# Mutating a nanobody against a UBP-type domain-containing protein

The target is a UBP-type domain-containing protein: MAGVGDWKHIKKAECPHIADLKEDTTSEKDACEVCGFNEDLRICLTCGKVFCCESHNAHNTEHFKSSDHPFVKPHKCDYNWLWCYKCNAFLEF

The starting nanobody, numbered sequentially along its chain: QVQLQESGGGLVQPGGSLRLSCAASGFTISDSTLSWVRQAPGEGREWVSSIIVYKGNIYYADSVKGRFTIARDNVKNTLYLLMDSLKSDDTAVYYCAKYDKSKKSFGGYTYWGQGTQVTVSS

Predicted starting complex, target first:
Amino acid sequence: MAGVGDWKHIKKAECPHIADLKEDTTSEKDACEVCGFNEDLRICLTCGKVFCCESHNAHNTEHFKSSDHPFVKPHKCDYNWLWCYKCNAFLEF
Amino acid sequence: QVQLQESGGGLVQPGGSLRLSCAASGFTISDSTLSWVRQAPGEGREWVSSIIVYKGNIYYADSVKGRFTIARDNVKNTLYLLMDSLKSDDTAVYYCAKYDKSKKSFGGYTYWGQGTQVTVSS
Repeated sequence: MAGVGDWKHIKKAECPHIADLKEDTTSEKDACEVCGFNEDLRICLTCGKVFCCESHNAHNTEHFKSSDHPFVKPHKCDYNWLWCYKCNAFLEF
Repeated sequence: QVQLQESGGGLVQPGGSLRLSCAASGFTISDSTLSWVRQAPGEGREWVSSIIVYKGNIYYADSVKGRFTIARDNVKNTLYLLMDSLKSDDTAVYYCAKYDKSKKSFGGYTYWGQGTQVTVSS
């Protein structure tokens, strides 16, 4: 099975969108703000809104398409990574 | 046991077209999120396109938008990628992948096919 390490990664210095990244973003929300689904959540690291992912309704990706906010990470999950939609890659560090 | 088998790759010239197929077994694609992911030599895997089949929502990476079309046939339990206007940068092994909610990576893809090679060269 492929894990995060098998995917394309770039360094933060290589990401031209880094000005929109707010790494300390948190939220108390525990469900998708659009549909209420409460598993596999993502948090937008520009505005702090919380969404379901492609396992359900992909409101994370709909949010990217409507807001142009490029960064998400897992929210209230026992795993962690950082994704840039515009670079189509994970960010390292 | 979930299995995905890709086919339809080959050698084409720039500007050419190919249709990739992904035959699925062990699950019904109509209930799934399925994706195409590619890997160029020496590079990490790169997401190409996804379909949330039960909703019909379709997404593309910017690098392929307008050139590639994801499609499915629920009766044949098969996913397709129609590739037009191929460029040398599209050279890669193309994988079909199934999302599994229990996974801890971006995209959550647990099940992968063996891949099919697409080579775009003059």

Every structure and every mutation's effect described here is computed rather than measured.

## K104R and S105D

Is the K104R/S105D mutant predicted to be the better binder? No, it is predicted to be worse than the starting design.

In the binder's CDR3 loop, Arg104 keeps lysine's salt bridge to target Asp78, but trades contact with Tyr79 for a backbone hydrogen bond to Trp81. Ser105, which only grazed the target, becomes an aspartate against target Trp7, possibly an awkward place for a charge. Binder Tyr54 also loses its hydrogen bond to the target's His56 backbone.

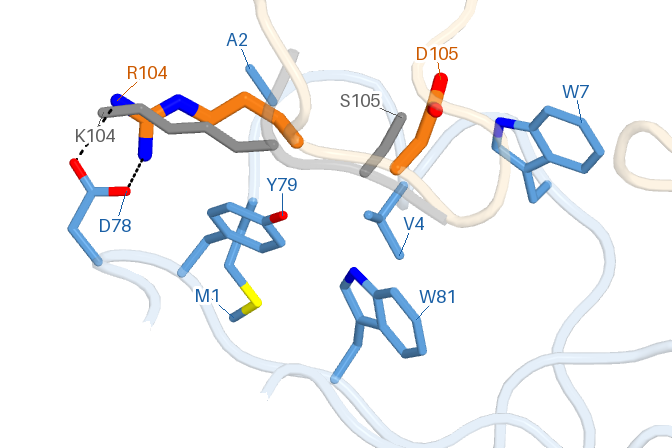
K104R and S105D, with old side chains in gray, new ones in orange, and target residues including Trp7, Asp78, Tyr79 and Trp81 in blue. Only one of the repeated predictions is pictured each time, with dashes for its possible hydrogen bonds; the discussion ignores those that don't recur across predictions.

## I52T, K101Y and K103Y

Do I52T, K101Y and K103Y make the binder stick better? No, they make predicted binding worse.

Ile52, in CDR2, normally rests against target Asn57 and Ala58. In CDR3, Lys101 skims the target's acidic Glu39 and Asp40, while Lys103 has no lasting partner. The mutant cannot be placed reliably, so lost packing and weaker charge attraction are only possible explanations.

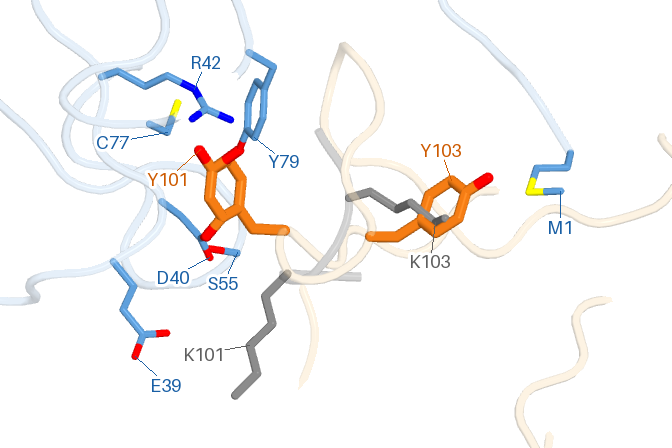
K101Y and K103Y, shown with target Glu39, Asp40, Arg42 and Tyr79.

## Y59F and Y109R

Do Y59F and Y109R help or harm? They harm predicted binding severely.

Binder Tyr59 lies along target Ala58, Thr61 and Glu62, hydrogen bonding to the last, and Tyr109 leans on target Trp7. The mutations remove a hydroxyl from the first site and bring a charge to the second. Without a trustworthy model of the complex, either could be responsible.

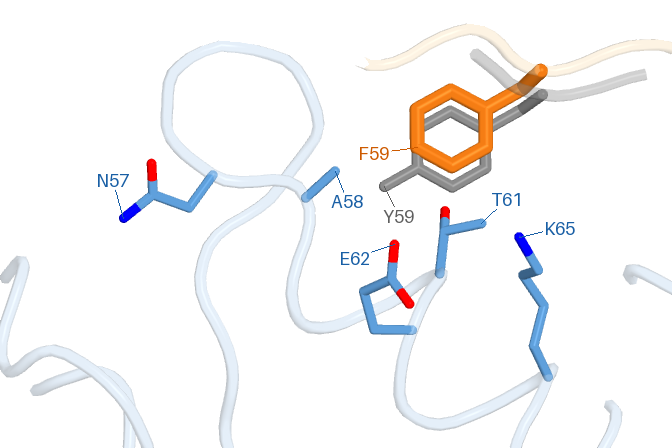
Y59F, shown with target Ala58, Thr61, Glu62 and Lys65.

## T33K and K104A

Which is expected to bind more tightly, the T33K/K104A mutant or the starting design? The starting design.

Thr33, in CDR1, sits against target Glu54 and hydrogen bonds to its backbone, a short-range job that a long lysine may do poorly. Alanine at binder position 104 cannot form the salt bridge to target Asp78. The mutant's binding position is too uncertain to confirm either explanation.

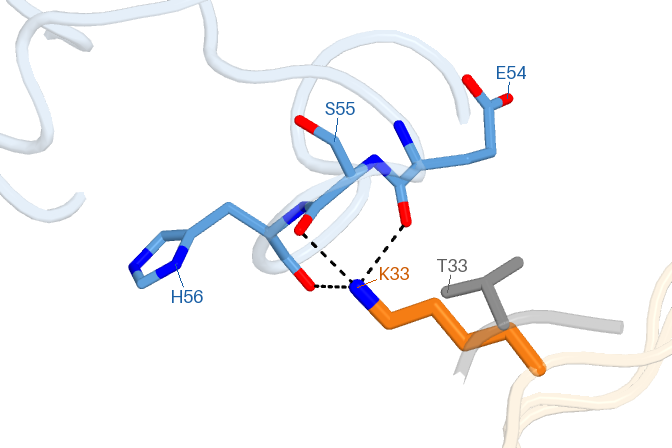
T33K, shown with target Glu54, Ser55 and His56.

## K101H, F106P and T110R

Does binding go up with K101H, F106P and T110R? No, predicted binding stays about the same.

Binder His101 turns a glancing contact into a hydrogen bond with target Asp40. Pro106 keeps phenylalanine's partners, target Trp81 and Phe90, and adds Trp83, while Arg110 just reaches target Met1. These extra contacts bring no clear benefit, and the starting design stays.

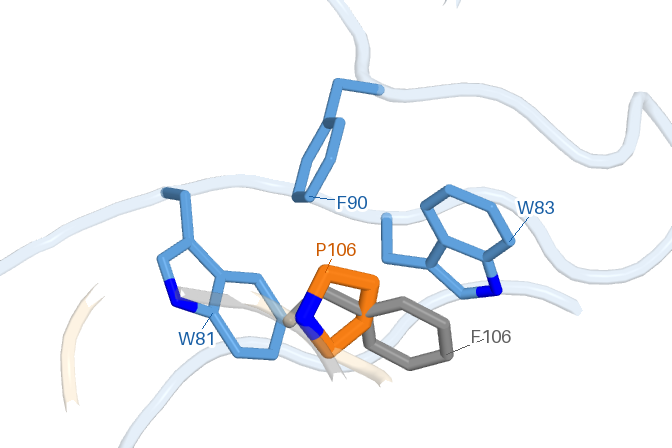
F106P beside target Trp81, Trp83 and Phe90.

## I52K and Y99L

Would I52K and Y99L strengthen the binder's grip? No, the predicted grip is far weaker.

A flexible, charged side chain replaces the compact isoleucine beside target Asn57 and Ala58, and leucine replaces the ring that met target Glu54 and Ser55. No dependable arrangement emerges for the mutant, so its contacts cannot tell us which change matters.

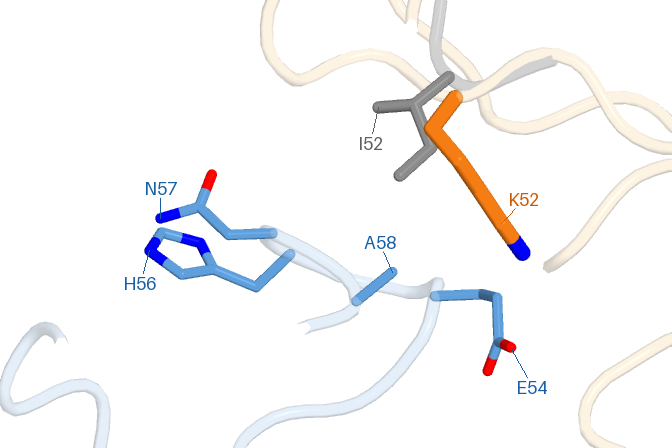
I52K, with the mutant laid onto the earlier design's pose, near target Glu54, His56, Asn57 and Ala58.

## Y59F, Y99L and T110M

Is the Y59F/Y99L/T110M mutant predicted to bind better? No, it is comparable, and is not kept.

Binder Phe59 retains its packing but loses the hydrogen bond to target Glu62. Leu99 holds target Ser55 while releasing Glu54, and position 110 remains without a steady partner. Since Y59F and Y99L are tolerated here, Y109R and I52K are the likelier causes of the earlier large drops.

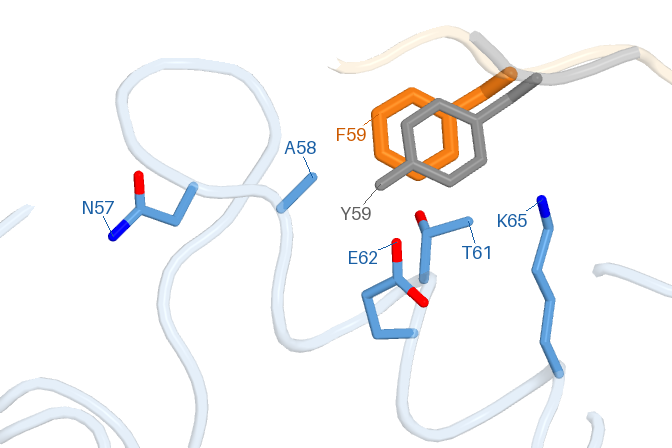
Y59F alongside target Ala58, Thr61 and Glu62.

## S105G, F106P and T110R

Do S105G, F106P and T110R make the binder stick better? No, computed binding stays roughly where it was.

This time binder Pro106 leaves target Trp81 and Phe90 for Val4. Gly105 brushes target Tyr79 instead of Ala2, and Arg110 gains contact with target Met1. This stretch of CDR3 seems able to settle in several similarly useful ways.

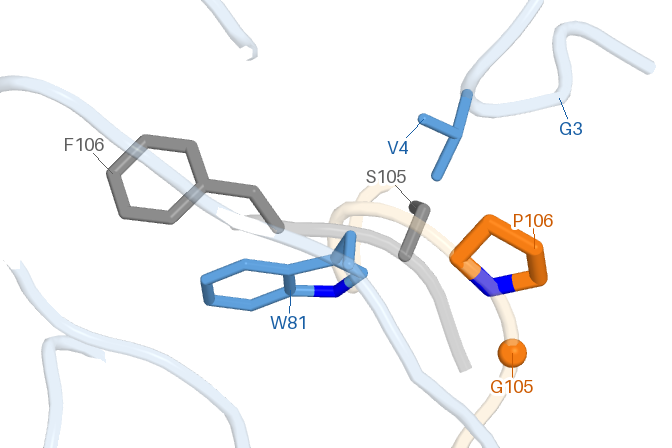
F106P and S105G, with the old binder laid onto the new pose, near target Gly3, Val4 and Trp81.

## G107F and Y109L

Do G107F and Y109L help or harm? They help predicted binding, and this mutant becomes the best design so far.

Binder Gly107 made no lasting contact, whereas Phe107 nestles against target Trp7, Trp83 and Phe90. Leu109 preserves tyrosine's contact with Trp7. Covering those aromatic side chains with another nonpolar ring is a plausible source of the gain, although neither mutation is tested alone.

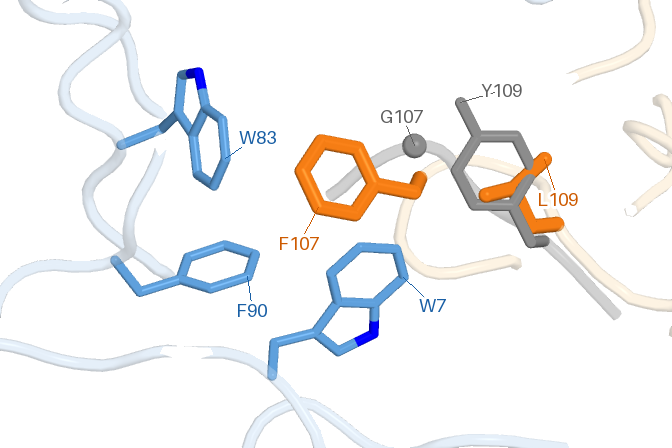
G107F and Y109L with target Trp7, Trp83 and Phe90.

## Y59R and K104M

Which should bind more tightly, the Y59R/K104M mutant or the best design so far? The prediction favors the best design so far.

There, binder Tyr59 spans target Ala58, Thr61, Glu62 and Lys65. Arg59 keeps only the packing against Thr61 and brings its positive charge near Lys65, which probably repels it. Met104 engages target Tyr79 more closely than lysine now does, adding a backbone hydrogen bond, but the pair still loses ground.

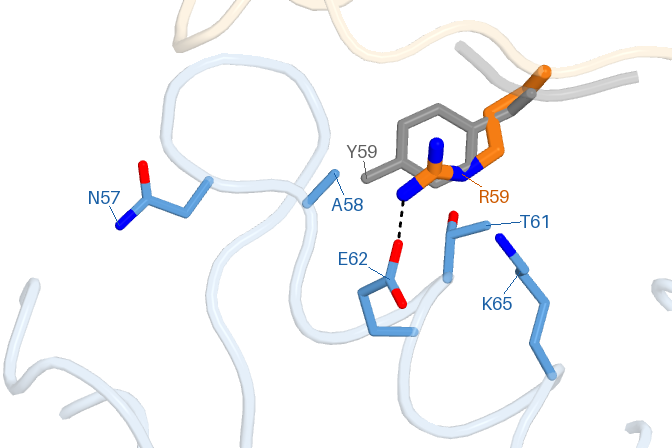
Y59R facing target Thr61, Glu62 and Lys65.

## T33K and I52N

Does binding improve with T33K and I52N? No, the mutant is predicted to bind worse.

Binder Lys33 lies against target Glu54, but loses threonine's hydrogen bond and forms no salt bridge in return. Asn52 only skims the surface where isoleucine pressed on target Asn57, and binder Lys55 loses its hydrogen bond to that residue. Close fit may matter more here than added polarity.

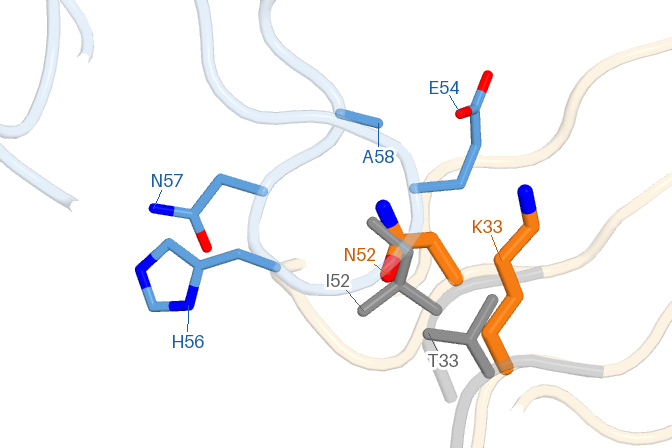
I52N and T33K near target Glu54, His56, Asn57 and Ala58.

## F106P and F107H

Would F106P and F107H strengthen the grip? No, they weaken it in the prediction.

Binder Phe106 reached target Val4, Trp7, Trp81 and Phe90, of which proline keeps only Phe90. His107 stays against Trp7 and Trp83 but lets go of Phe90. A smaller residue followed by a more polar ring probably covers this hydrophobic patch less well.

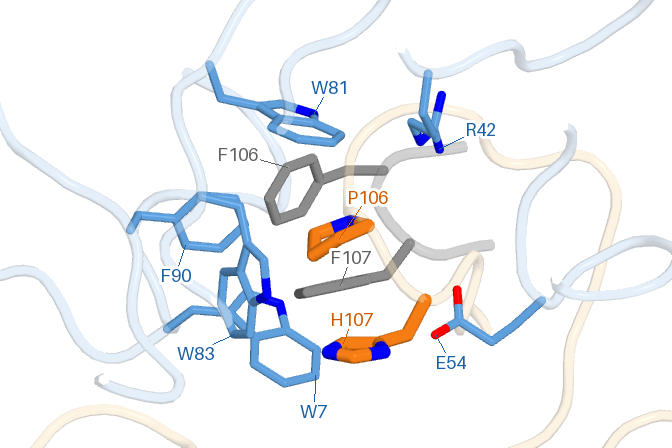
F106P and F107H, with the old binder laid onto the new pose, among target Trp7, Trp81, Trp83 and Phe90.

## K103Y, F106P and T110R

Is the K103Y/F106P/T110R mutant predicted to be the better binder? No, it comes out comparable, so nothing is carried forward.

Binder positions 103 and 110 have no regular partners before or after. Pro106 gives up target Trp7 and Trp81, keeps Val4 and Phe90, and adds Gly3. Proline is thus tolerated beside Phe107, which points to F107H, alone or combined with proline, as the previous mutant's problem.

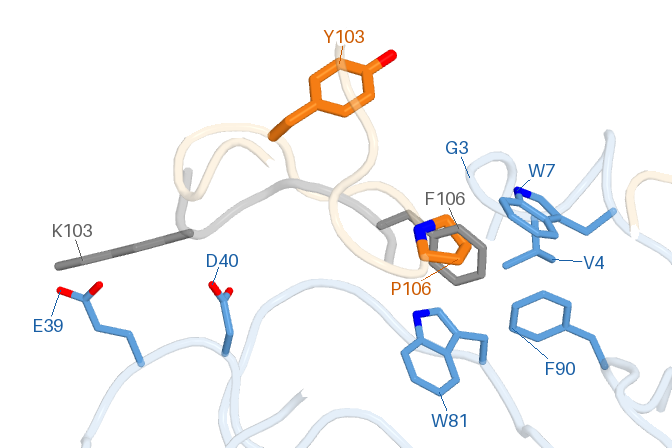
F106P and K103Y, shown with target Gly3, Val4, Trp7, Trp81 and Phe90.

## I52N and Y59A

Do I52N and Y59A make the binder stick better? No, modelled binding gets worse.

Binder Asn52 again makes only light contact around target Asn57. Ala59 scarcely reaches target Thr61, giving up tyrosine's broad packing and its hydrogen bond to Glu62. Binder Ile58 gains a backbone hydrogen bond to target Lys65, apparently too little to compensate.

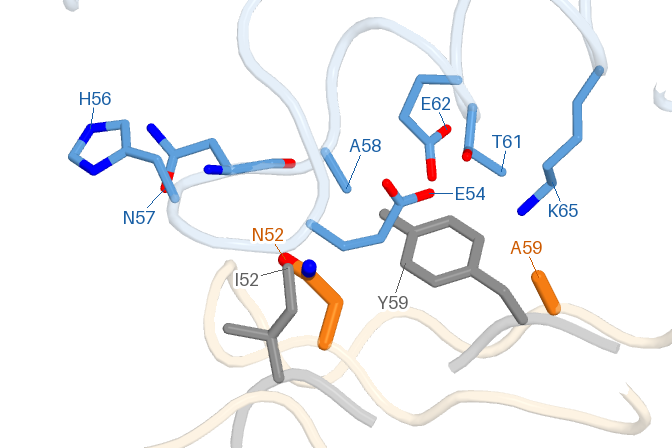
I52N and Y59A opposite target Asn57, Ala58, Thr61 and Glu62.

## Y54T, Y59H and K104R

Do Y54T, Y59H and K104R help or harm? They help predicted binding, and all three enter the best design so far.

Where binder Tyr54 only grazed target Asn57, the smaller Thr54 fits against His56 and Asn57 and hydrogen bonds to the latter. His59 covers less than tyrosine but retains target Thr61 and the bond to Glu62. Arg104 merely brushes target Trp81. The closer fit at position 54 is an attractive explanation, but the three effects cannot be separated.

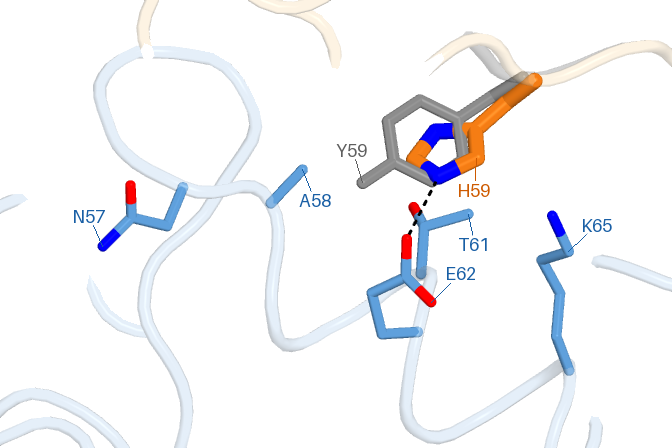
Y59H next to target Ala58, Thr61, Glu62 and Lys65.

## T54A and F106V

Which is expected to hold tighter, the T54A/F106V mutant or the best design so far? The best design so far.

Binder Ala54 loses threonine's hold on target His56 and Asn57. Phe106 had lain against target Trp81, Trp83 and Tyr85, with a backbone hydrogen bond to Arg42; valine meets Val4, Trp7 and Phe90 instead. The whole binder also shifts, making the loss hard to assign.

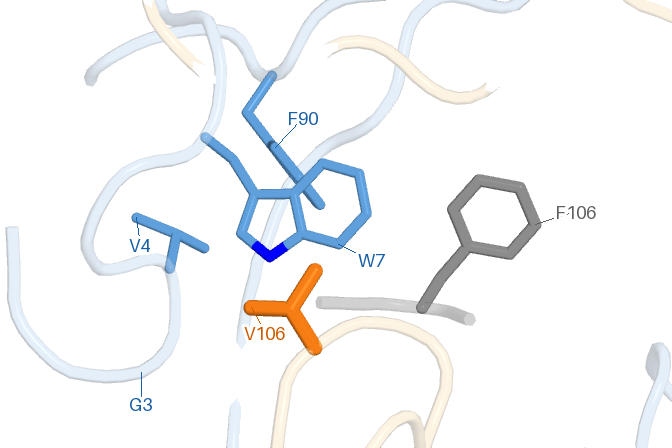
F106V, with the old binder laid onto the new pose, near target Gly3, Val4, Trp7 and Phe90.

## K103Y, R104K and F106L

Does binding go up with K103Y, R104K and F106L? Yes, predicted binding rises, making this the best design so far.

Back at binder position 104, lysine forms a salt bridge with target Asp78 and rests on Tyr79, replacing arginine's faint contact. Leu106 keeps target Trp81 and Trp83 and swaps Tyr85 for Phe90, though this position loses its bond to Arg42. Tyr103 finds no steady partner. Charge pairing and hydrophobic fit may both contribute.

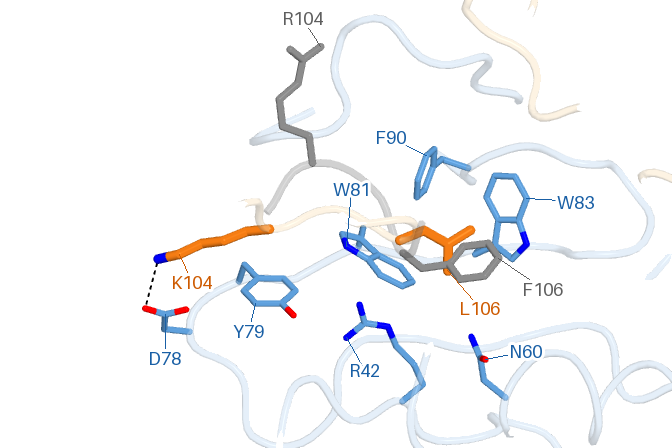
F106L and R104K with target Asp78, Tyr79, Trp81, Trp83 and Phe90.

## H59Y, S105R and L106F

Would H59Y, S105R and L106F strengthen the grip? No, predicted binding is roughly unchanged, and the mutations are left behind.

Binder Tyr59 regains broad contact from target Ala58 to Lys65. However, Arg105 loses serine's backbone hydrogen bond to target Arg42, Phe106 only grazes Trp81, and binder Lys101 loses a salt bridge to target Glu39. The gains and losses may simply cancel.

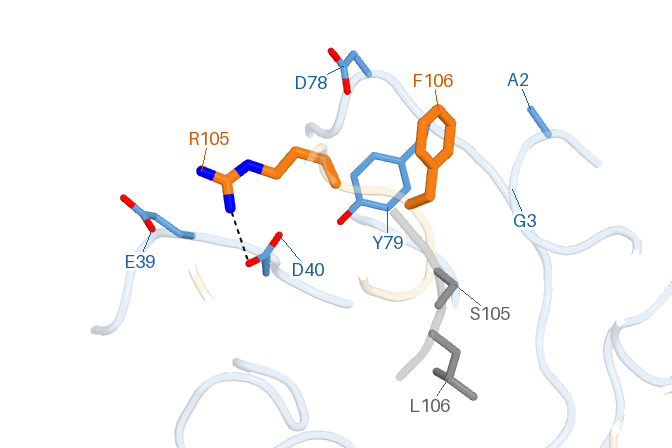
L106F and S105R, with the old binder laid onto the new pose, shown with target Glu39, Asp40, Asp78 and Tyr79.

## The best design overall

The best design carries Y54T, Y59H, K103Y, F106L, G107F and Y109L: QVQLQESGGGLVQPGGSLRLSCAASGFTISDSTLSWVRQAPGEGREWVSSIIVTKGNIHYADSVKGRFTIARDNVKNTLYLLMDSLKSDDTAVYYCAKYDKSYKSLFGLTYWGQGTQVTVSS

It is predicted to bind far better than the starting design, with moderate confidence in the modelled interface.

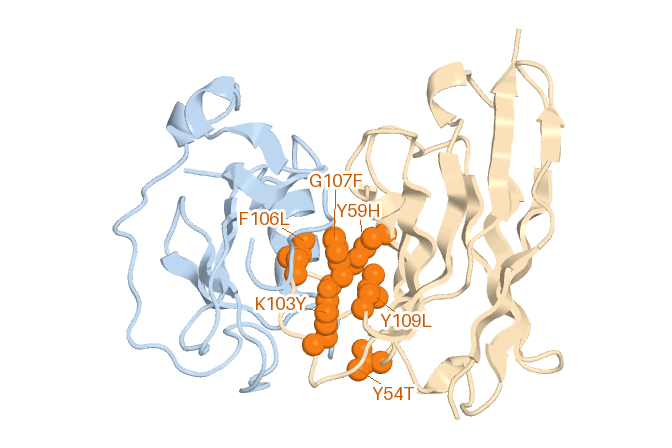
The final complex, with the target in pale blue, the binder in pale orange, and side chains that differ from the start as orange spheres.

## What this target wants from a binder

The predictions favor hydrophobic cover for the target's Trp7, Trp81, Trp83 and Phe90. The binder supplies it with Leu106, Phe107 and Leu109. Its framework residues Val37, Arg45 and Trp112, which are never varied, also surround target Trp7. Nearby, binder Lys101 and Lys104 pair with target Glu39 and Asp78.

Along target Glu54 to Glu62, the predictions favor compact side chains and well-placed hydrogen bonds: threonine at binder positions 33 and 54, isoleucine at 52, and a ring at 59, where histidine, tyrosine and phenylalanine all appear workable.

They argue against polar or charged replacements for binder Ile52, lysine at 33, arginine or alanine at 59, histidine at 107 and arginine at 109. Because every mutant combines several changes, each of these preferences remains an inference.